Biochemist: The target is dynein light chain Tctex-type 1 from Guillardia theta: MTRHHSSVVSIFDIGLQTAFDKDQIKTILKECVEETLGQHTYEHSKIGQWINDICEKSTKRLIALSKPFKYVVTCVIVQRNGAGLHTAASCFWDSANDGSASFRWEEKTMYCVAKCFALAI

The starting design is an 86-residue minibinder: MKKVILEYDGEVFTVYPPVKLDEKSNLVLIDSTIVPPGKDEVVFRYSIKDLDLDEDFYIYIYVWFEDGKPQVEVKFSDDPDDIPKN

This is the structural model for those sequences.
Amino acid sequence: MTRHHSSVVSIFDIGLQTAFDKDQIKTILKECVEETLGQHTYEHSKIGQWINDICEKSTKRLIALSKPFKYVVTCVIVQRNGAGLHTAASCFWDSANDGSASFRWEEKTMYCVAKCFALAI
Amino acid sequence: MKKVILEYDGEVFTVYPPVKLDEKSNLVLIDSTIVPPGKDEVVFRYSIKDLDLDEDFYIYIYVWFEDGKPQVEVKFSDDPDDIPKN
């Protein structure tokens, strides 16, 4: 069984395709990001803790779904810092049906992309 | 935790791209590396082994700039040389 990508296995295996709920996973990512970052601006001393908390919370809630998946979670934070004091919107695109879900969050000092890949067991 | 400093148009950005594996999943992080970086772009490659399948896969995180704004792409691949490009 080659794990080239979970999305192809999910598409051709109707049972896995039915179990994969992109919106549910995105909601979990959103909740974890907002709970951790929602009242904060960038703090150098805290960023490692926040990223770890987002990833740990997300993974625990994803496992609790009791779906036939194992998960890889990434949480990319880009600090916005410049003399111009500007807010930049970043483009994030996601491939359809690739067995993943993502959530984008931003505020004046930070941009965050959380993404989860669901892999068949 | 890995971080990278990018410089674009005189401004400095710090990128933090950790990857977390399901601790009960038999997935093992083998390696994480920065694939040849530019001054204003970076690719991280995380090499992961699935012990259940005895196979490797890769998570690429690509950060670059368009129109003065940071962009992020996260890509799953079975190819250790499938480096994302702008």
């Amino acid at each position: 069984m080659t794990r080239h990508h979970s999305s192809v296995v999910s598409i051709f295996d109707i049972g896995l395709q039915t179990a994969f709920d992109k919106d549910q996973i995105k909601t979990i990512l959103k909740e974890c990001v907002e709970e951790t970052l929602g009242q904060h601006t960038y703090e150098h001393s805290k960023i490692g803790q926040w990223i770890n908390d987002i990833c740990e919370k997300s993974t625990k809630r994803l496992i609790a779904l009791s779906k036939p998946f194992k998960y890889v979670v990434t949480c990319v934070i880009v600090q916005r810092n410049g003399a111009g004091l500007h807010t930049a919107a970043s483009c994030f695109w996601d491939s359809a049906n690739d067995g993943s879900a993502s959530f984008r969050w931003e505020e004046k000092t930070m941009y965050c992309v959380a993404k989860c890949f669901a892999l068949a067991i | 935790m890995k971080k990278v400093i990018l410089e674009y148009d005189g401004e400095v950005f710090t990128v933090y791209p950790p990857v977390k594996l399901d601790e009960k999943s038999n997935l093992v992080l083998i390696d994480s590396t920065i694939v040849p970086p530019g001054k204003d772009e970076v690719v991280f490659r995380y090499s992961i082994k699935d012990l259940d399948l005895d196979e490797d896969f890769y998570i690429y995180i690509y950060v670059w700039f368009e129109d003065g704004k940071p962009q992020v792409e996260v890509k799953f691949s079975d190819d250790p040389d499938d480096i994302p490009k702008n």

How does it sit?

Structural biologist: Every structure and binding effect here is computed, not observed. The binder's second strand pairs, backbone to backbone, with the target strand spanning Y71 to Q79. Its fifth and sixth strands cover target V72, V76, F117 and L119, while binder D50 and D52 form salt bridges with target K70.

Biochemist: Is mutating the binder with K3Y, F13R and P17R a predicted upgrade?

Structural biologist: No, a large downgrade, with no reliable docking. Binder F13 originally covers target V78 and R80, where arginine might be repelled, but the mutations aren't separated.

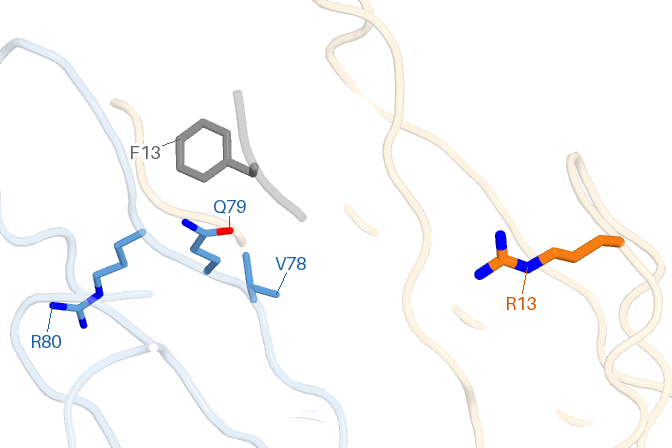
F13R overlaid on the earlier pose near target V78 and R80, with the old side chain gray, the new orange and target residues blue. The close-ups each come from a single predicted structure, whose polar contacts are dashed; the text counts only contacts that most of the models share.

Biochemist: In which direction do V12K, P17T and F76I push predicted binding?

Structural biologist: Upward, making this the running best. K12 gains a backbone hydrogen bond to target N81. T17 rests against target V76, which proline only grazes, and threonine generally suits strands better. I76 keeps target F117 but loses L119. No single mutation can take the credit.

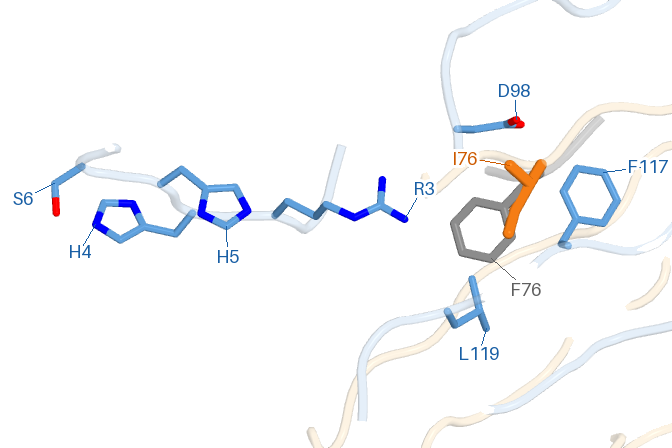
F76I near target F117 and L119.

Biochemist: Are E11M, V63F and K75E expected to increase affinity?

Structural biologist: No, a large decrease is expected, and the placement becomes uncertain. The original residues only brush target A83, V76 and F117, respectively, so contacts don't explain it.

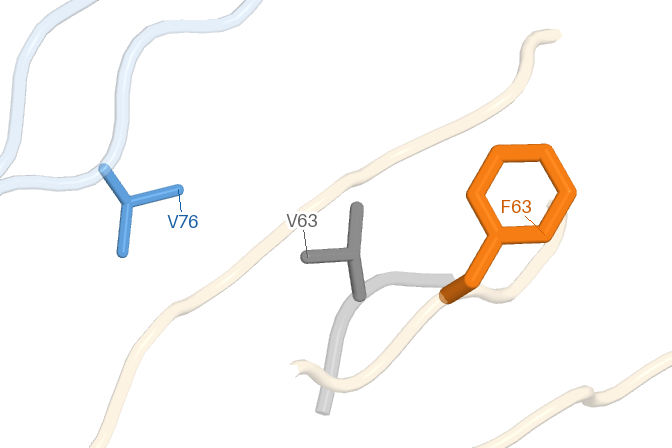
V63F overlaid on the earlier pose beside target V76.

Biochemist: Quick question: do M1F, D50W and D78S improve modelled binding?

Structural biologist: No, it gets worse. W50 touches target K70 and L119 but forfeits the salt bridge, and F1 loses target I51. Either loss could matter; position 78 makes no lasting contact.

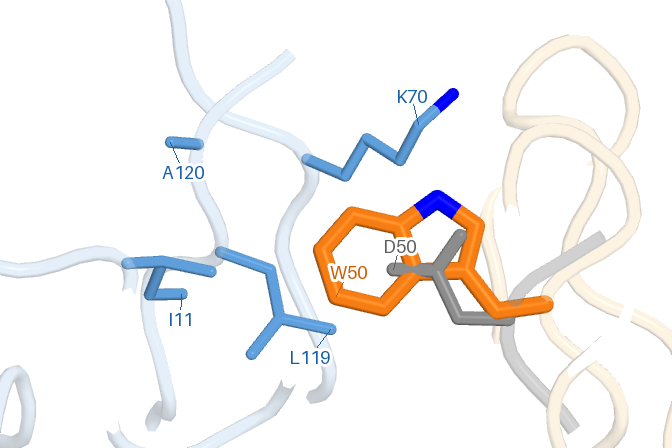
D50W near target K70 and L119.

Biochemist: Does predicted binding get worse or better with S32V, K69D and D78N?

Structural biologist: Much worse, most likely, with no dependable pose. Only K69 has a steady partner beforehand, target A89. Short, acidic aspartate may replace it poorly, though that isn't isolated.

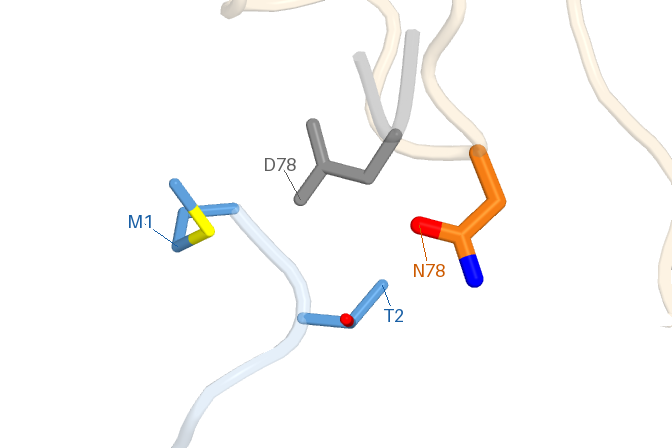
D78N overlaid on the earlier pose near target M1 and T2.

Biochemist: Is I76Y alone a predicted upgrade?

Structural biologist: No, a steep downgrade, without a trustworthy complex. I76 lies against target F117. The starting phenylalanine fits there too, so ring size alone is no explanation; the hydroxyl may be awkward in this setting.

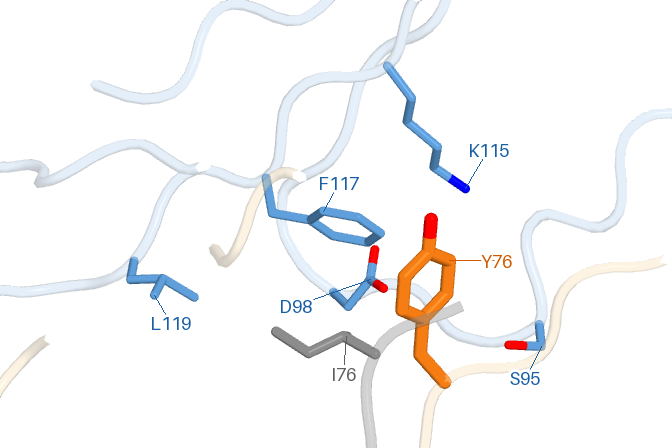
I76Y overlaid on the earlier pose near target F117 and L119.

Biochemist: Which way do T14S, K69R and E73H push computed binding?

Structural biologist: Sharply downward, and docking is unresolved. T14 hydrogen-bonds with target Q79, K69 meets target A89, and E73 skims target W93. Serine favors strands less than threonine, one possible cause.

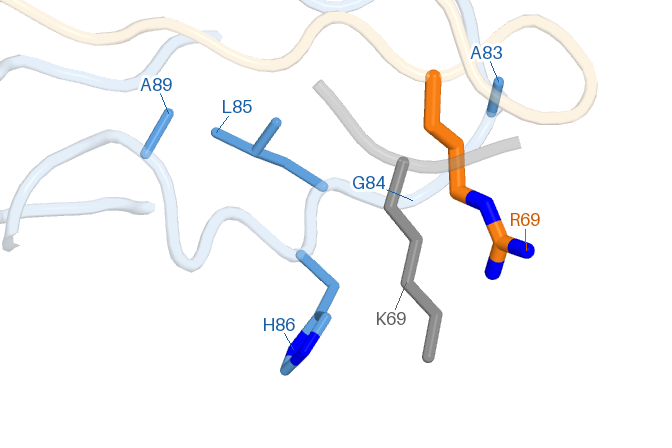
K69R near target H86 and A89.

Biochemist: Is E11F expected to raise affinity?

Structural biologist: No, a decrease is expected. Glutamate hardly reaches target A83; the ring leans on target N81. Binder K3 gains a hydrogen bond to target H44, but those from K12 to target N81 and Y16 to target Y42 disappear, perhaps outweighing the gains.

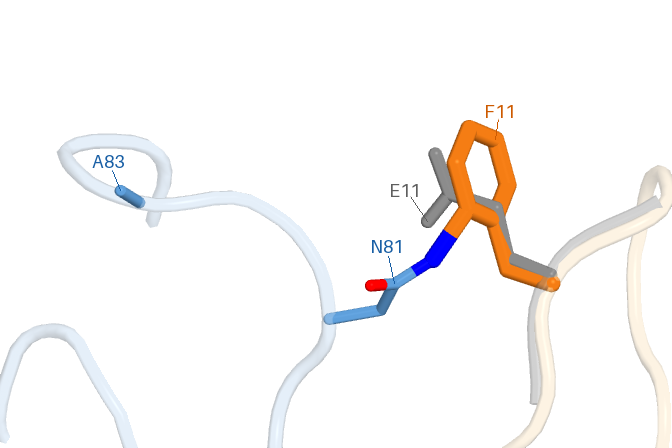
E11F beside target N81 and A83.

Biochemist: Do F13Q, L27K and K75R improve predicted binding?

Structural biologist: No, it is far worse, with no credible placement. F13 normally covers target V78, and K75 grazes target F117. L27 adjoins target K70, where another lysine could be repelled.

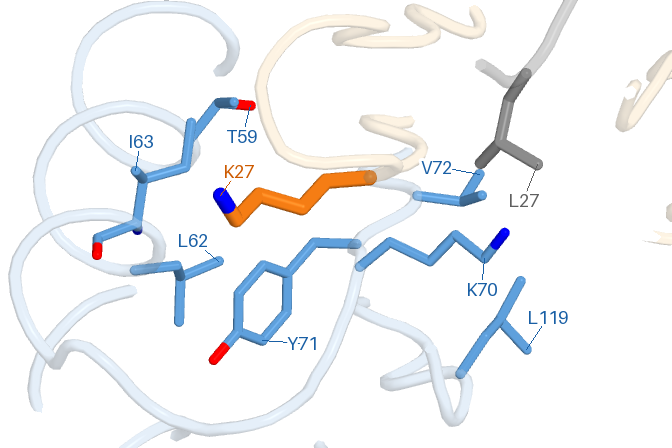
L27K overlaid on the earlier pose near target K70 and V72.

Biochemist: Is modelled binding worse or better with F13Q alone?

Structural biologist: Worse, most likely, though less drastically. The side chain leaves target V78 for N81. Binder P70 picks up V78, yet position 13 seems to prefer a hydrophobic residue, consistent with the arginine variant.

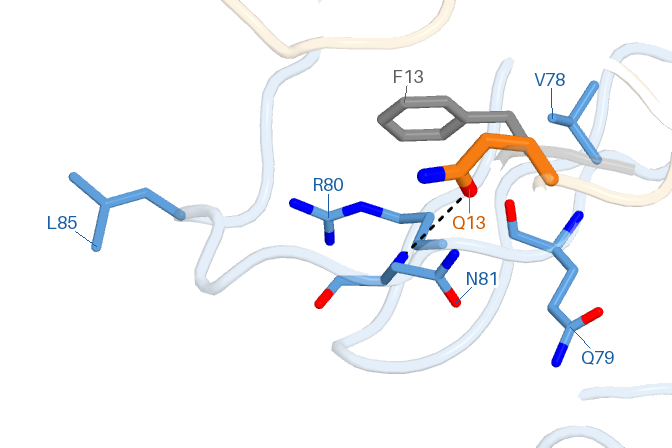
F13Q near target V78 and N81.

Biochemist: Are E11D, L21M and S25A a predicted upgrade?

Structural biologist: No, a major downgrade. The binder shifts, position 21 leaves target V72, position 25 leaves target K70, and D11 has no steady partner. T14 also loses its backbone bond with target Q79, suggesting disrupted strand pairing.

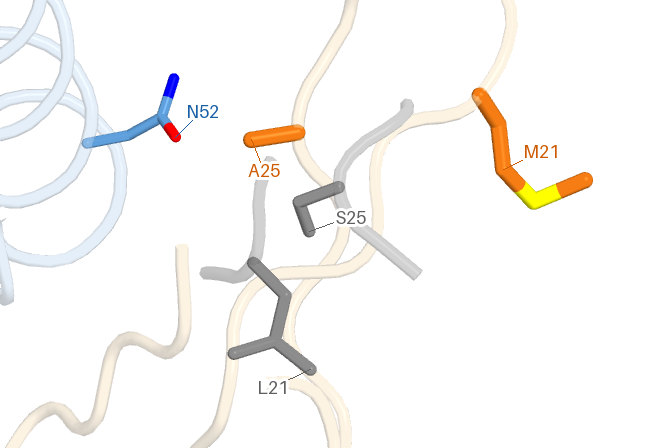
L21M and S25A near target N52, with the old binder overlaid on the new pose.

Biochemist: Where do T14H, I76V and D78Y push predicted binding?

Structural biologist: Far downward, leaving the pose in doubt. Histidine may disturb T14's bonds to target Q79, and valine offers target F117 less surface than isoleucine. D78 has no steady contact to lose.

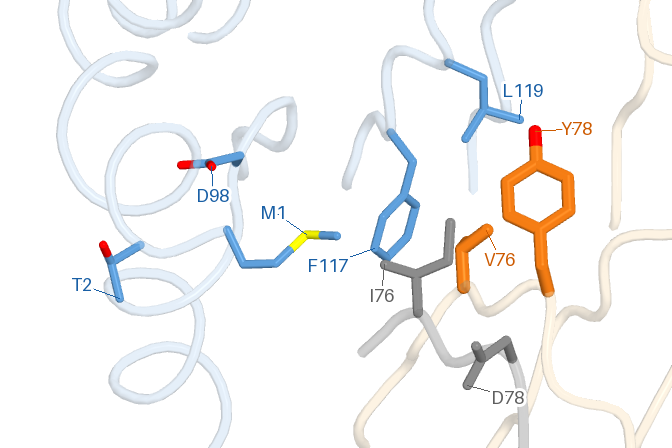
I76V and D78Y near target F117, L119, M1 and T2.

Biochemist: Is P18L expected to increase affinity?

Structural biologist: Yes, an increase is expected, and it becomes the running best. Leucine keeps proline's contacts with target I51 and C55, adds N52, and restores a backbone hydrogen bond with C75 seen in the starting design. It probably fills the space beside the target helix better, while supplying the backbone NH that proline lacks.

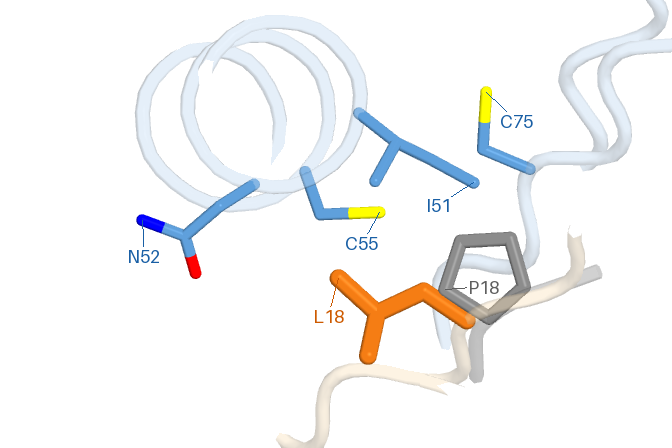
P18L among target I51, N52, C55 and C75.

Biochemist: Does V72M improve computed binding?

Structural biologist: No, it stays about the same. Methionine keeps target V76 and V113, trades Y111 for F92, and adds a backbone bond with target W93. Either hydrophobic side chain seems adequate, and valine stays.

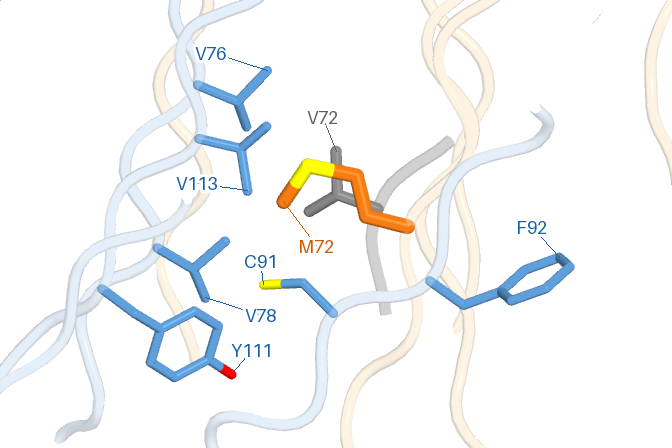
V72M near target V76, F92, Y111 and V113.

Biochemist: Is predicted binding worse or better with E7Y, K20Q and L53T?

Structural biologist: Much worse, most likely, with no convincing docking. E7 and L53 make little or no contact, but K20 lies against target C55 and forms a salt bridge with target E56. Neutral glutamine cannot keep that bridge, making it a plausible suspect.

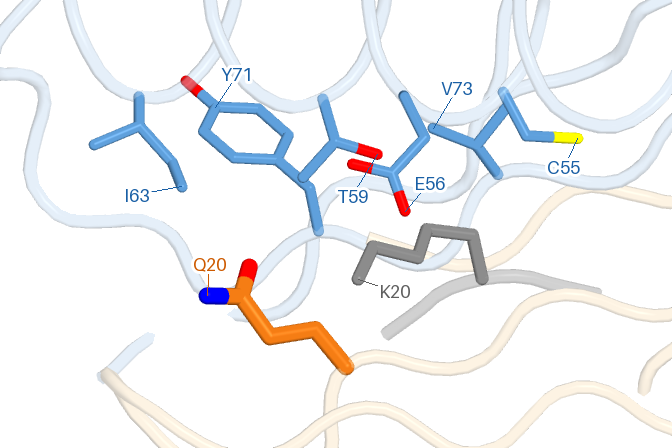
K20Q overlaid on the earlier pose near target C55 and E56.

Biochemist: Is F57V a predicted upgrade?

Structural biologist: No, more of a sidegrade, and it isn't kept. The ring covers target V72 and L119, whereas valine merely brushes target S7 and V8. Those ring contacts appear dispensable.

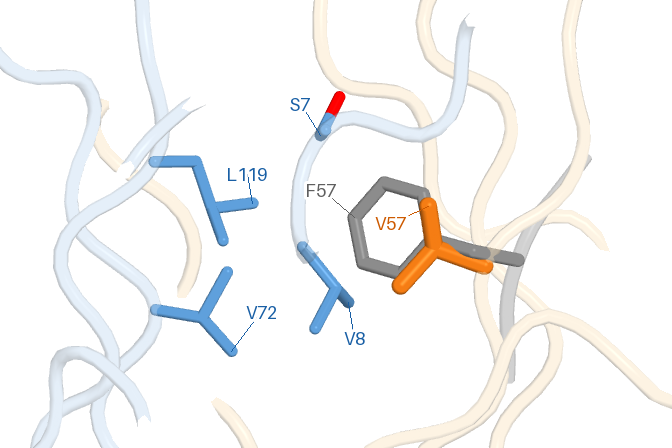
F57V near target S7, V8, V72 and L119.

Biochemist: In which direction do T17P, L53E and I76Y push modelled binding?

Structural biologist: Nowhere much, so the running best stands. P17 loosens the contact with target V76 and E53 has no steady partner, while Y76 reaches target V8, F117 and L119. Tyrosine's effect apparently depends on context, which now includes L18 and these companion mutations.

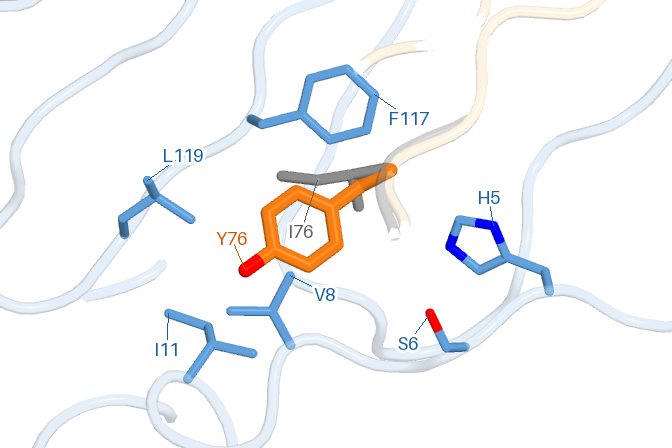
I76Y near target V8, F117 and L119.

Biochemist: Are D22E, E23V and D78S expected to increase affinity?

Structural biologist: No, little change is expected, and they aren't kept. E22 retains target I63 and the backbone bond with Y71, adding T59, K70 and another bond to Y71. V23 stays clear and S78 skims target S6 and V8. The extra contacts bring no evident net benefit.

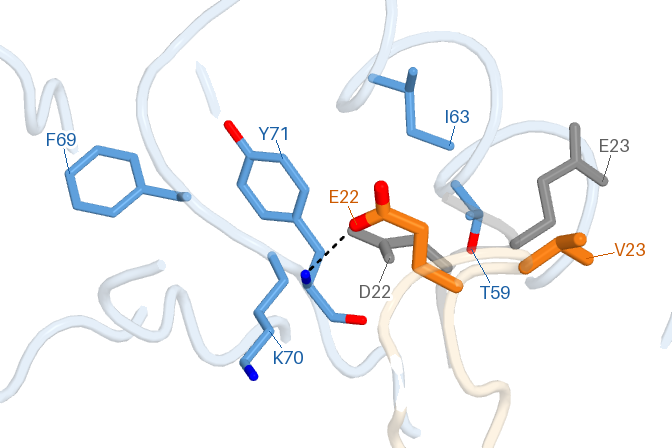
D22E and E23V near target T59, I63, K70 and Y71.

Biochemist: Which design is best overall?

Structural biologist: The one carrying V12K, P17T, P18L and F76I, predicted to bind far better than the start, with a confidently modelled interface: MKKVILEYDGEKFTVYTLVKLDEKSNLVLIDSTIVPPGKDEVVFRYSIKDLDLDEDFYIYIYVWFEDGKPQVEVKISDDPDDIPKN

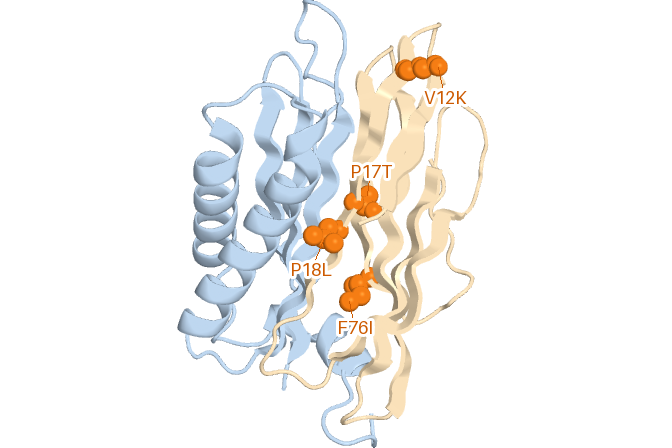
The final complex, with the target pale blue, the binder pale orange and side chains differing from the start as orange spheres.

Biochemist: What does this target want from a binder?

Structural biologist: The predictions favor an unbroken strand pairing through binder positions 14 to 22, alongside target Y71 to Q79. The clearest side-chain preferences are leucine over proline at binder 18, against target I51 and C55, and phenylalanine over glutamine at 13, over target V78. Hydrophobic residues at binder 21, 59, 61, 72, 74 and 76 cover the target's sheet, with some latitude at 72 and nearby 57.

On weaker evidence from combined mutations, they favor keeping binder T14 for target Q79, K20 for target E56, and D50 for target K70. They disfavor polar residues at 13, phenylalanine at 11, and trading hydrogen bonds or salt bridges for bulk. Tyrosine at 76 is risky, being tolerated in only one of the settings tried.